The target was subunit C of the bacterial excinuclease ABC, a DNA repair system. Its binding site ran along the edge of a beta sheet and spread onto the neighboring helices and loops.

Target sequence: MFYTYVLRSKKDGWLYIGWSIDLRHRLEQHNNGLVKATKYRLPMELIYYEACMSEENAIAREKQLKTGFGRAYLKRRLG

The starting design was a minibinder of 78 residues: GPDRRYVQDVKNMSRSQIMRQLDLLDKLARLQKAIEAAEKAAGAGPSAALEEINAILKELGEDLEKTAKELQAELEAQ

This is the structural model for those sequences.
Amino acid sequence: MFYTYVLRSKKDGWLYIGWSIDLRHRLEQHNNGLVKATKYRLPMELIYYEACMSEENAIAREKQLKTGFGRAYLKRRLG
Amino acid sequence: GPDRRYVQDVKNMSRSQIMRQLDLLDKLARLQKAIEAAEKAAGAGPSAALEEINAILKELGEDLEKTAKELQAELEAQ
Repeated sequence: MFYTYVLRSKKDGWLYIGWSIDLRHRLEQHNNGLVKATKYRLPMELIYYEACMSEENAIAREKQLKTGFGRAYLKRRLG
Repeated sequence: GPDRRYVQDVKNMSRSQIMRQLDLLDKLARLQKAIEAAEKAAGAGPSAALEEINAILKELGEDLEKTAKELQAELEAQ
């Protein structure tokens, strides 16, 4: 399974968008301070994910969610 | 189809509920891969794919029983 996921910082509300082949392990890396992009914004909360059988589609979806249209979609879905 | 996207808003789920859902999805993906391998092996000799399917089914049965017990305990605690 391949994941495209969204974390929200409980410290400042900032959204991190990523993809992973092992989301359980990736969440541990984030909250153990091992990810440069999120370590100063901990704790990070998983608020959304998409799962599929295609690595290429997960990577493409991450890019799409990082666009203005993608962030607008996340706002409509997640409030 | 084989490229189905599962979409989940998890902001209102507990950490243990999220981890169990991810664990189940990974097991379903592993099962789907074993089924695909069995379909290919049916043209070439099924024994290796059948062994992989049997191993996954055994592991999945144990995990489903564990997951059901954990979910029941969470529901009883509410």

Everything said here about structures and binding comes from computed predictions, not measurements.

In the starting model, a short binder strand and the loop after it paired with the target's sheet, with backbone hydrogen bonds from Y6 to target A51, Q8 to target Y49, and V10 and K11 to target I47. The binder's first helix lay alongside. Its Q21, L22 and L25 gathered around target Y49, D23 formed a salt bridge with target R24, and A29, Q32 and K33 reached target M53. Each mutant was made from the best binder so far, called the reference, and compared with it.

A29G versus the reference was predicted to be equivalent. The alanine, in the binder's first helix, had rested against target M1 and M53, which glycine only grazed, while binder D3 picked up a contact with target C52. The methyl group seemed dispensable in this setting, but removing it brought no benefit, and the starting design remained the reference.

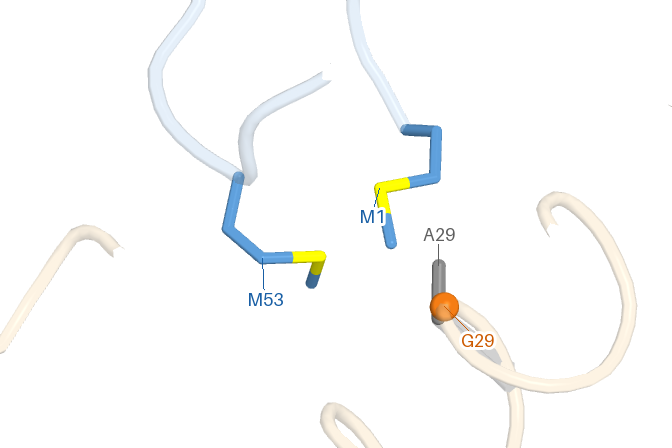
A29G is shown beside target M1 and M53, with the old side chain in gray, the new one in orange and target residues in blue. In every panel, a dashed line is a polar contact in that particular model; a bond that most other predictions lack is treated as absent in the text.

The call for N12H/P46D was that predicted binding was up. Both positions lay in binder loops, and neither held a lasting contact with the target before or after. The contacts therefore did not explain the gain, and neither mutation could be credited alone. Both were carried into the new reference.

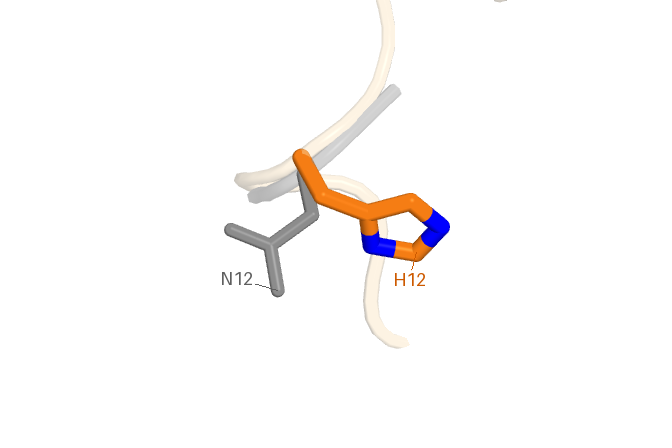
N12H is shown with no target residue near enough to draw.

With Q8P/L22Q, affinity for the target was expected to decrease sharply, and the mutant could not be placed reliably on the site. Binder Q8 had paired with the backbone of target Y49, while L22 had nestled among target Y3, L23, R24 and Y49. Proline lacks the backbone hydrogen used in strand pairing, and glutamine brings a polar group into largely nonpolar surroundings, so either could have done the damage. Neither was kept.

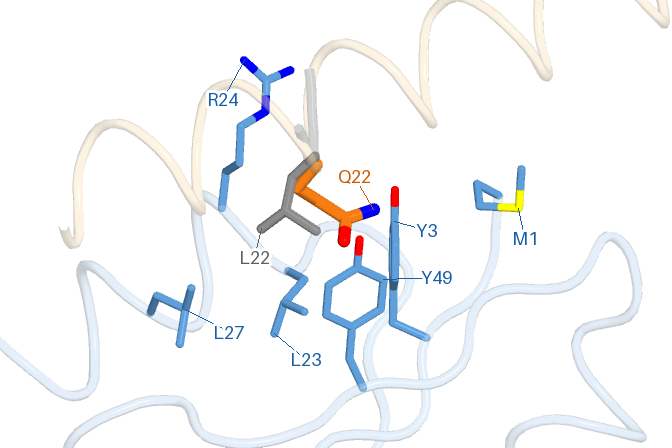
L22Q, overlaid on the earlier design's pose, is shown among target M1, Y3, L23, R24, L27 and Y49.

What happened to modelled binding with R5M/D23E was that it stayed put. Binder R5 and D23 had formed salt bridges with target E50 and R24, respectively, and their replacements kept only the packing. Removing the arginine also removed a positive charge close to target R61, which may have offset the losses. The reference was unchanged.

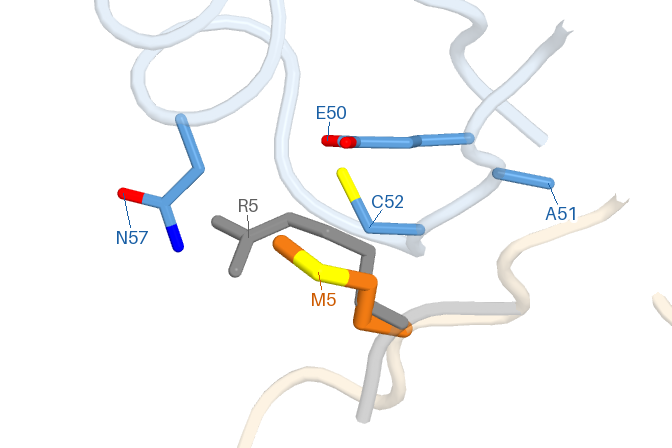
R5M is shown with target E50, A51, C52 and N57.

K11L/L22Q versus the reference was predicted to be far weaker, again with no trustworthy bound arrangement. Binder K11 had leaned on target I47 and hydrogen bonded to the backbone of target L78. Since both mutants carrying L22Q had fared so poorly, suspicion fell on the loss of that leucine's hydrophobic packing, although the mutation had not been tested alone. The pair was discarded.

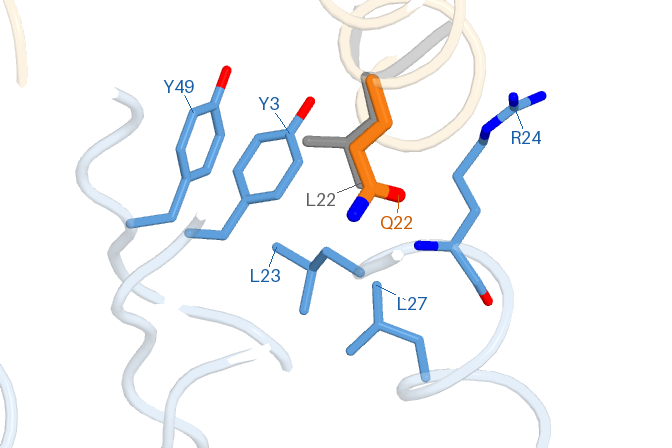
L22Q, superimposed on the earlier design's pose, is shown with target Y3, L23, R24, L27 and Y49.

For R4A/A29G, the computed call was that binding was flat. Binder loop residue 4 only brushed target A51, C52 and M53, whether it was arginine or alanine, so there was probably little to lose. Glycine at 29 once more loosened the contact with target M1 and M53 at no evident cost. Neither mutation was adopted.

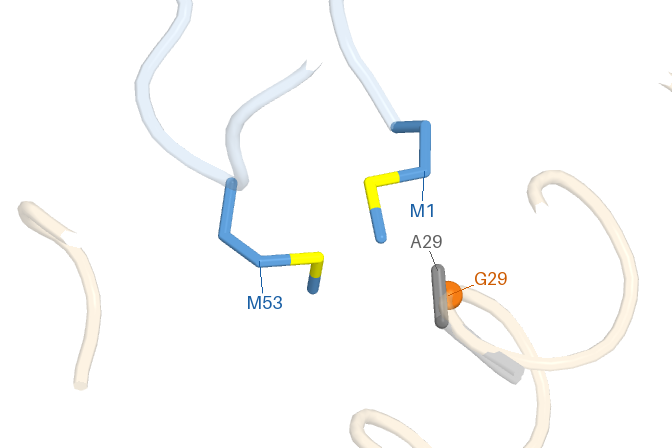
A29G is shown next to target M1 and M53.

In the case of R15D/Q32N, affinity was predicted to decrease. In the binder helix, R15 had lightly touched target E28 and N31, and Q32 had skimmed target M53. Neither shorter replacement held a contact, and binder D3 lost a hydrogen bond to target N57 while R5 lost its packing on target E50. Placing a negative charge near target E28 may have been unfavorable, but its effect could not be separated from that of Q32N. The reference stood.

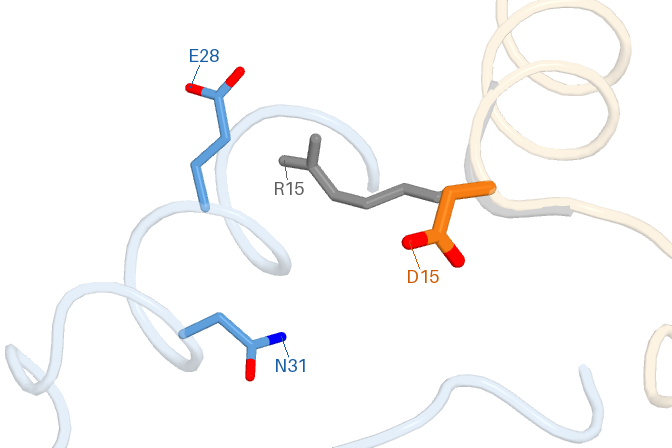
R15D is shown with target E28 and N31.

What Q8F did to predicted binding was to raise it. Like the glutamine, phenylalanine in the binder strand paired with the backbone of target Y49 and packed against that residue, but its ring plausibly made a better partner for the tyrosine. The helix contacts shifted too: binder I18 met target L46 and M19 gained a backbone hydrogen bond to target R24, while D23 stopped packing on that arginine. Binder D26 lost its hydrogen bond to target Y3 but escaped the like charge of target D22. Q8F joined the reference.

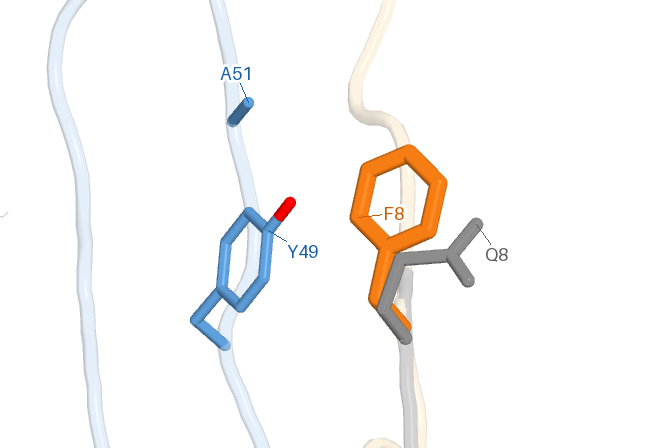
Q8F is shown beside target Y49 and A51.

Set against this reference, F8Q/H12N was computed to be weaker. Both mutations restored starting residues. The new contacts of binder I18 and M19 disappeared, and Y6 no longer packed on target A51, while position 12 still had no stable partner. This supported the value of the aromatic ring, though a contribution from H12 remained possible. F8 and H12 stayed.

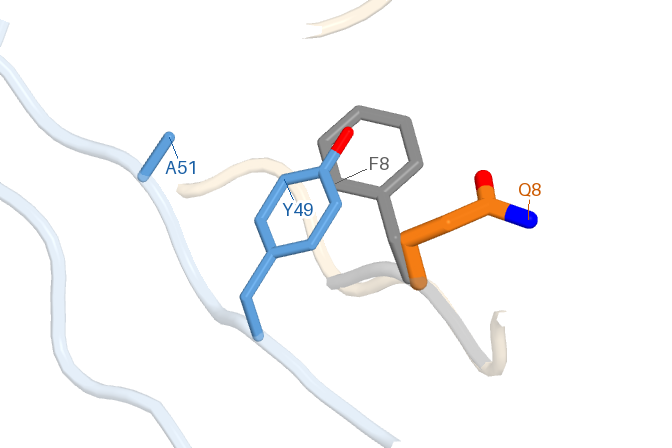
F8Q is shown beside target Y49 and A51.

The prediction for R5H/Q32F was that binding was up. Histidine in the binder loop kept the packing on target E50 and exchanged the salt bridge for a hydrogen bond, without arginine's repulsion from target R61. In the helix, phenylalanine settled against target M1 and M53, where glutamine had scarcely reached the latter. Flexible methionine side chains pack well around aromatic rings, so both mutations had a plausible benefit, and they entered the reference together.

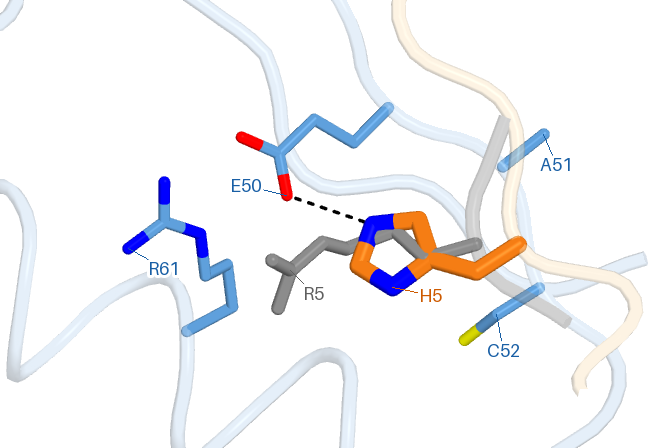
R5H is shown with target E50, A51, C52 and R61.

With D9P, affinity was expected to fall steeply. The aspartate, at the end of the binder strand, had lain against target L78, whereas proline met target R77. Nearby, binder K11 lost both its packing on target I47 and its hydrogen bond to the backbone of target L78. Proline's constrained backbone probably redirected the following loop, and the mutation was dropped.

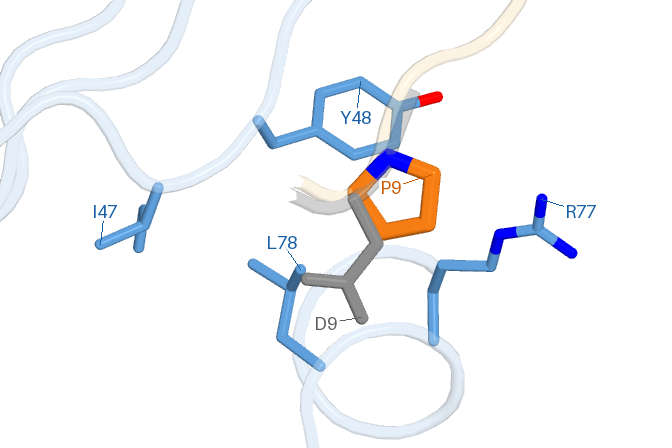
D9P is shown among target I47, Y48, R77 and L78.

What happened with R4E/L25Y was that modelled binding went far down. Binder L25 had touched both target M1 and Y49, but tyrosine kept only M1, suggesting that the larger ring did not fit the leucine's space. Binder R4, which in this reference packed on target M53, became a glutamate with only glancing contacts. Binder Y6 and L28 also lost their hold on target M1. Either mutation could have contributed, and both were left behind.

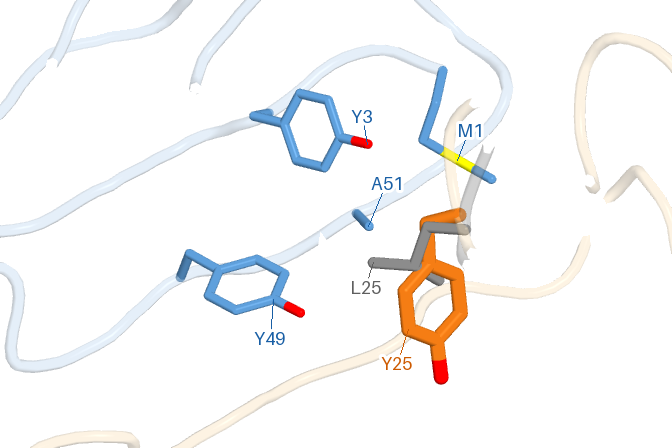
L25Y is shown with target M1, Y3, Y49 and A51.

Q21M versus the reference came out far weaker in the prediction. From the binder helix, glutamine had both packed against target Y49 and hydrogen bonded to it. Methionine, similar in length but lacking the amide, made only faint contact. This single mutation suggested that the tyrosine needed a polar partner here alongside its hydrophobic neighbors, and Q21 was retained.

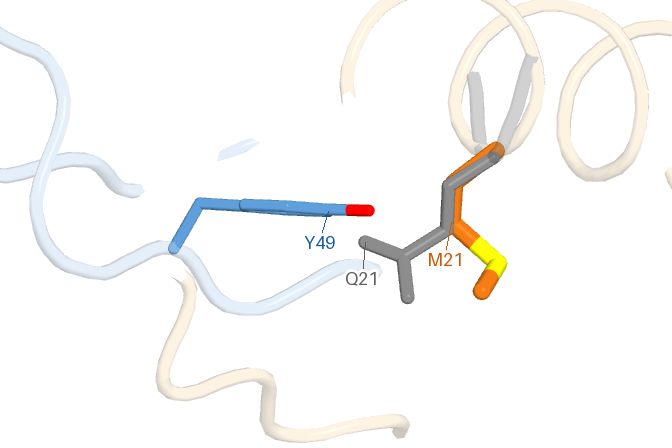
Q21M is shown beside target Y49.

The call for A29G, made on the current reference, was that predicted binding was down. As before, glycine gave up close packing on target M1 and M53. This time binder L25 also lost target M1 and D9 lost target L78, though other contacts formed. With F32 now on the same methionines, the alanine's methyl group or its greater helix stability may have mattered more. A mutation that had been neutral in earlier backgrounds was thus rejected in this one.

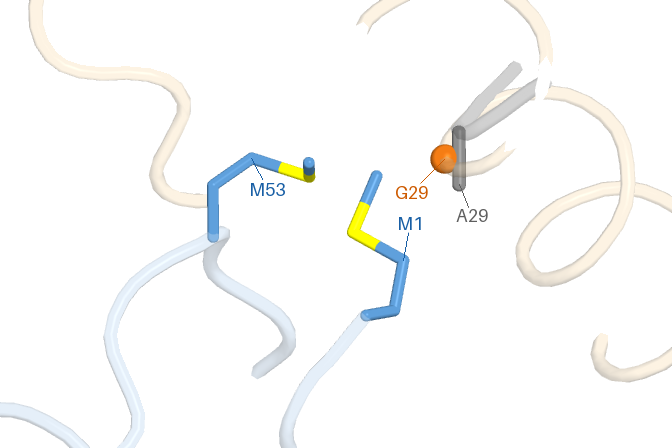
A29G is shown against target M1 and M53.

In the case of I18L/L25W, a large decrease in affinity was predicted. Binder position 18 packed on target L46 with either side chain. Tryptophan at 25 kept target M1 and Y49, added Y3 and A51, and even hydrogen bonded to Y49. However, binder Y6 lost its packing on target M1 and A51, and A29 lost target M53. The bulky ring may have won its contacts by crowding out its neighbors, though I18L could not be cleared. Neither was kept.

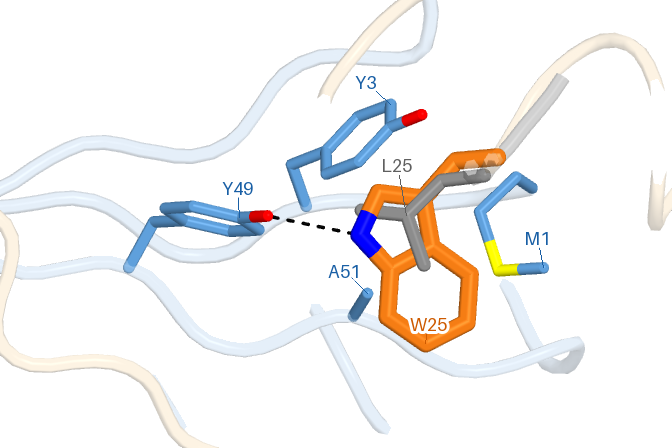
L25W is shown among target M1, Y3, Y49 and A51.

What D23H did to computed binding was to lower it greatly. The binder's aspartate had formed a salt bridge with target R24, whereas histidine offered a hydrogen bond and packing. Binder M19 also lost its backbone hydrogen bond to that arginine. Since glutamate had been tolerated earlier alongside R5M, even without a salt bridge, a negative charge near target R24 seemed to be the useful feature. D23 stayed.

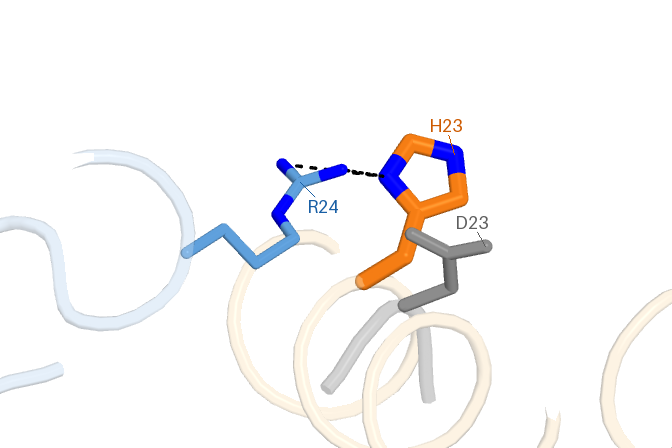
D23H is shown next to target R24.

Compared with the reference, L22I/L25Y was predicted to be weaker. Isoleucine at binder position 22 kept target L23 and Y49 but lost Y3 and R24, perhaps because it branches closer to the backbone than leucine. Tyrosine at 25 again failed to pack on target Y49. New contacts between binder D26 and target Y3 evidently did not compensate, and both leucines were retained.

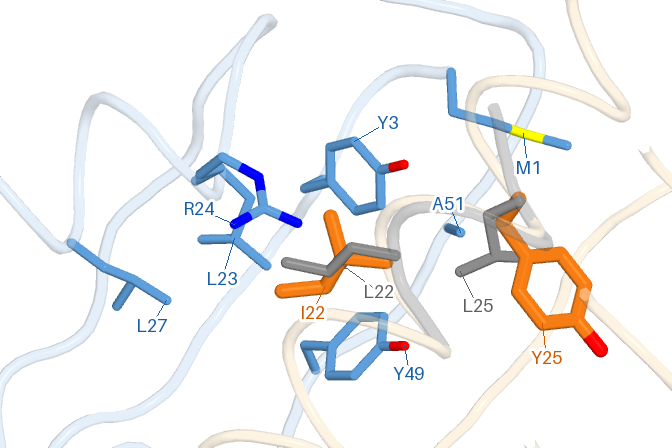
L22I/L25Y is shown with target M1, Y3, L23, R24, L27, Y49 and A51.

For Y6I, the modelled call was that binding was sharply down. Isoleucine preserved the binder strand's backbone pairing with target A51 but lost the tyrosine's packing on target M1 and A51. The hydrogen bond from binder H5 to target E50 went too, as did the contacts of D9 with target L78 and L28 with target M1. Isoleucine generally suits strands, so the likely problem was the missing reach of the ring. The mutation was not adopted.

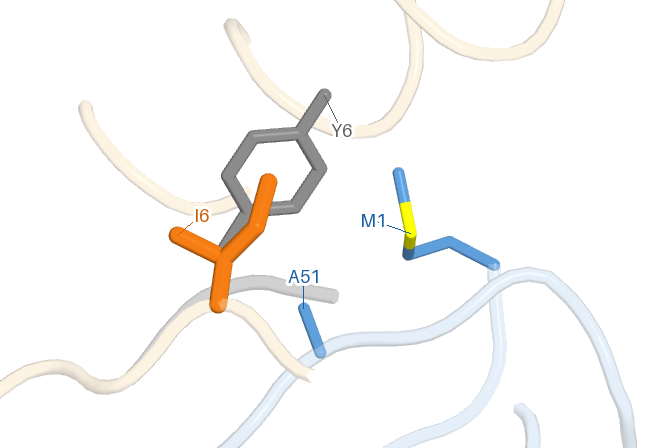
Y6I is shown beside target M1 and A51.

The best design overall carried R5H/Q8F/N12H/Q32F/P46D and was predicted to bind far better than the starting design, with a confidently modelled interface.

Final sequence: GPDRHYVFDVKHMSRSQIMRQLDLLDKLARLFKAIEAAEKAAGAGDSAALEEINAILKELGEDLEKTAKELQAELEAQ

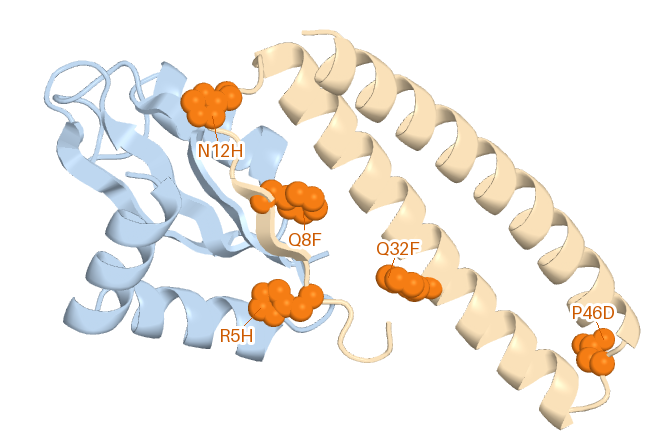
The whole final complex is shown with the target in pale blue, the binder in pale orange and the side chains that differ from the start as orange spheres.

Taken together, the predictions favored a binder that extended the target's sheet at I47, Y49 and A51, using the backbone of binder positions 6, 8, 10 and 11, with aromatic side chains at 6 and 8. Target Y49 was the center of the site, surrounded by binder F8 and V10, a hydrogen-bonding glutamine at 21, and leucines at 22 and 25. On one flank, the models preferred an acidic residue at binder position 23 facing target R24. On the other, they preferred nonpolar cover for target M1 and M53, including alanine at binder position 29. Phenylalanine at 32 on that patch and histidine at 5 beside target E50 were favored as a pair, as were binder H12 and D46, whose benefit had no visible source at the interface.

The predictions argued against proline in the binder strand, against losing the ring at 6, the amide at 21 or the charge at 23, and, from paired mutations only, against glutamine at 22, large aromatics at 25 and R15D/Q32N. Extra contacts did not by themselves signal better predicted binding: the hydrogen bond from binder D26 to target Y3 reappeared in several poorer mutants. The models favored side chains that improved the local fit while leaving the strand pairing and the packing around target Y49 intact.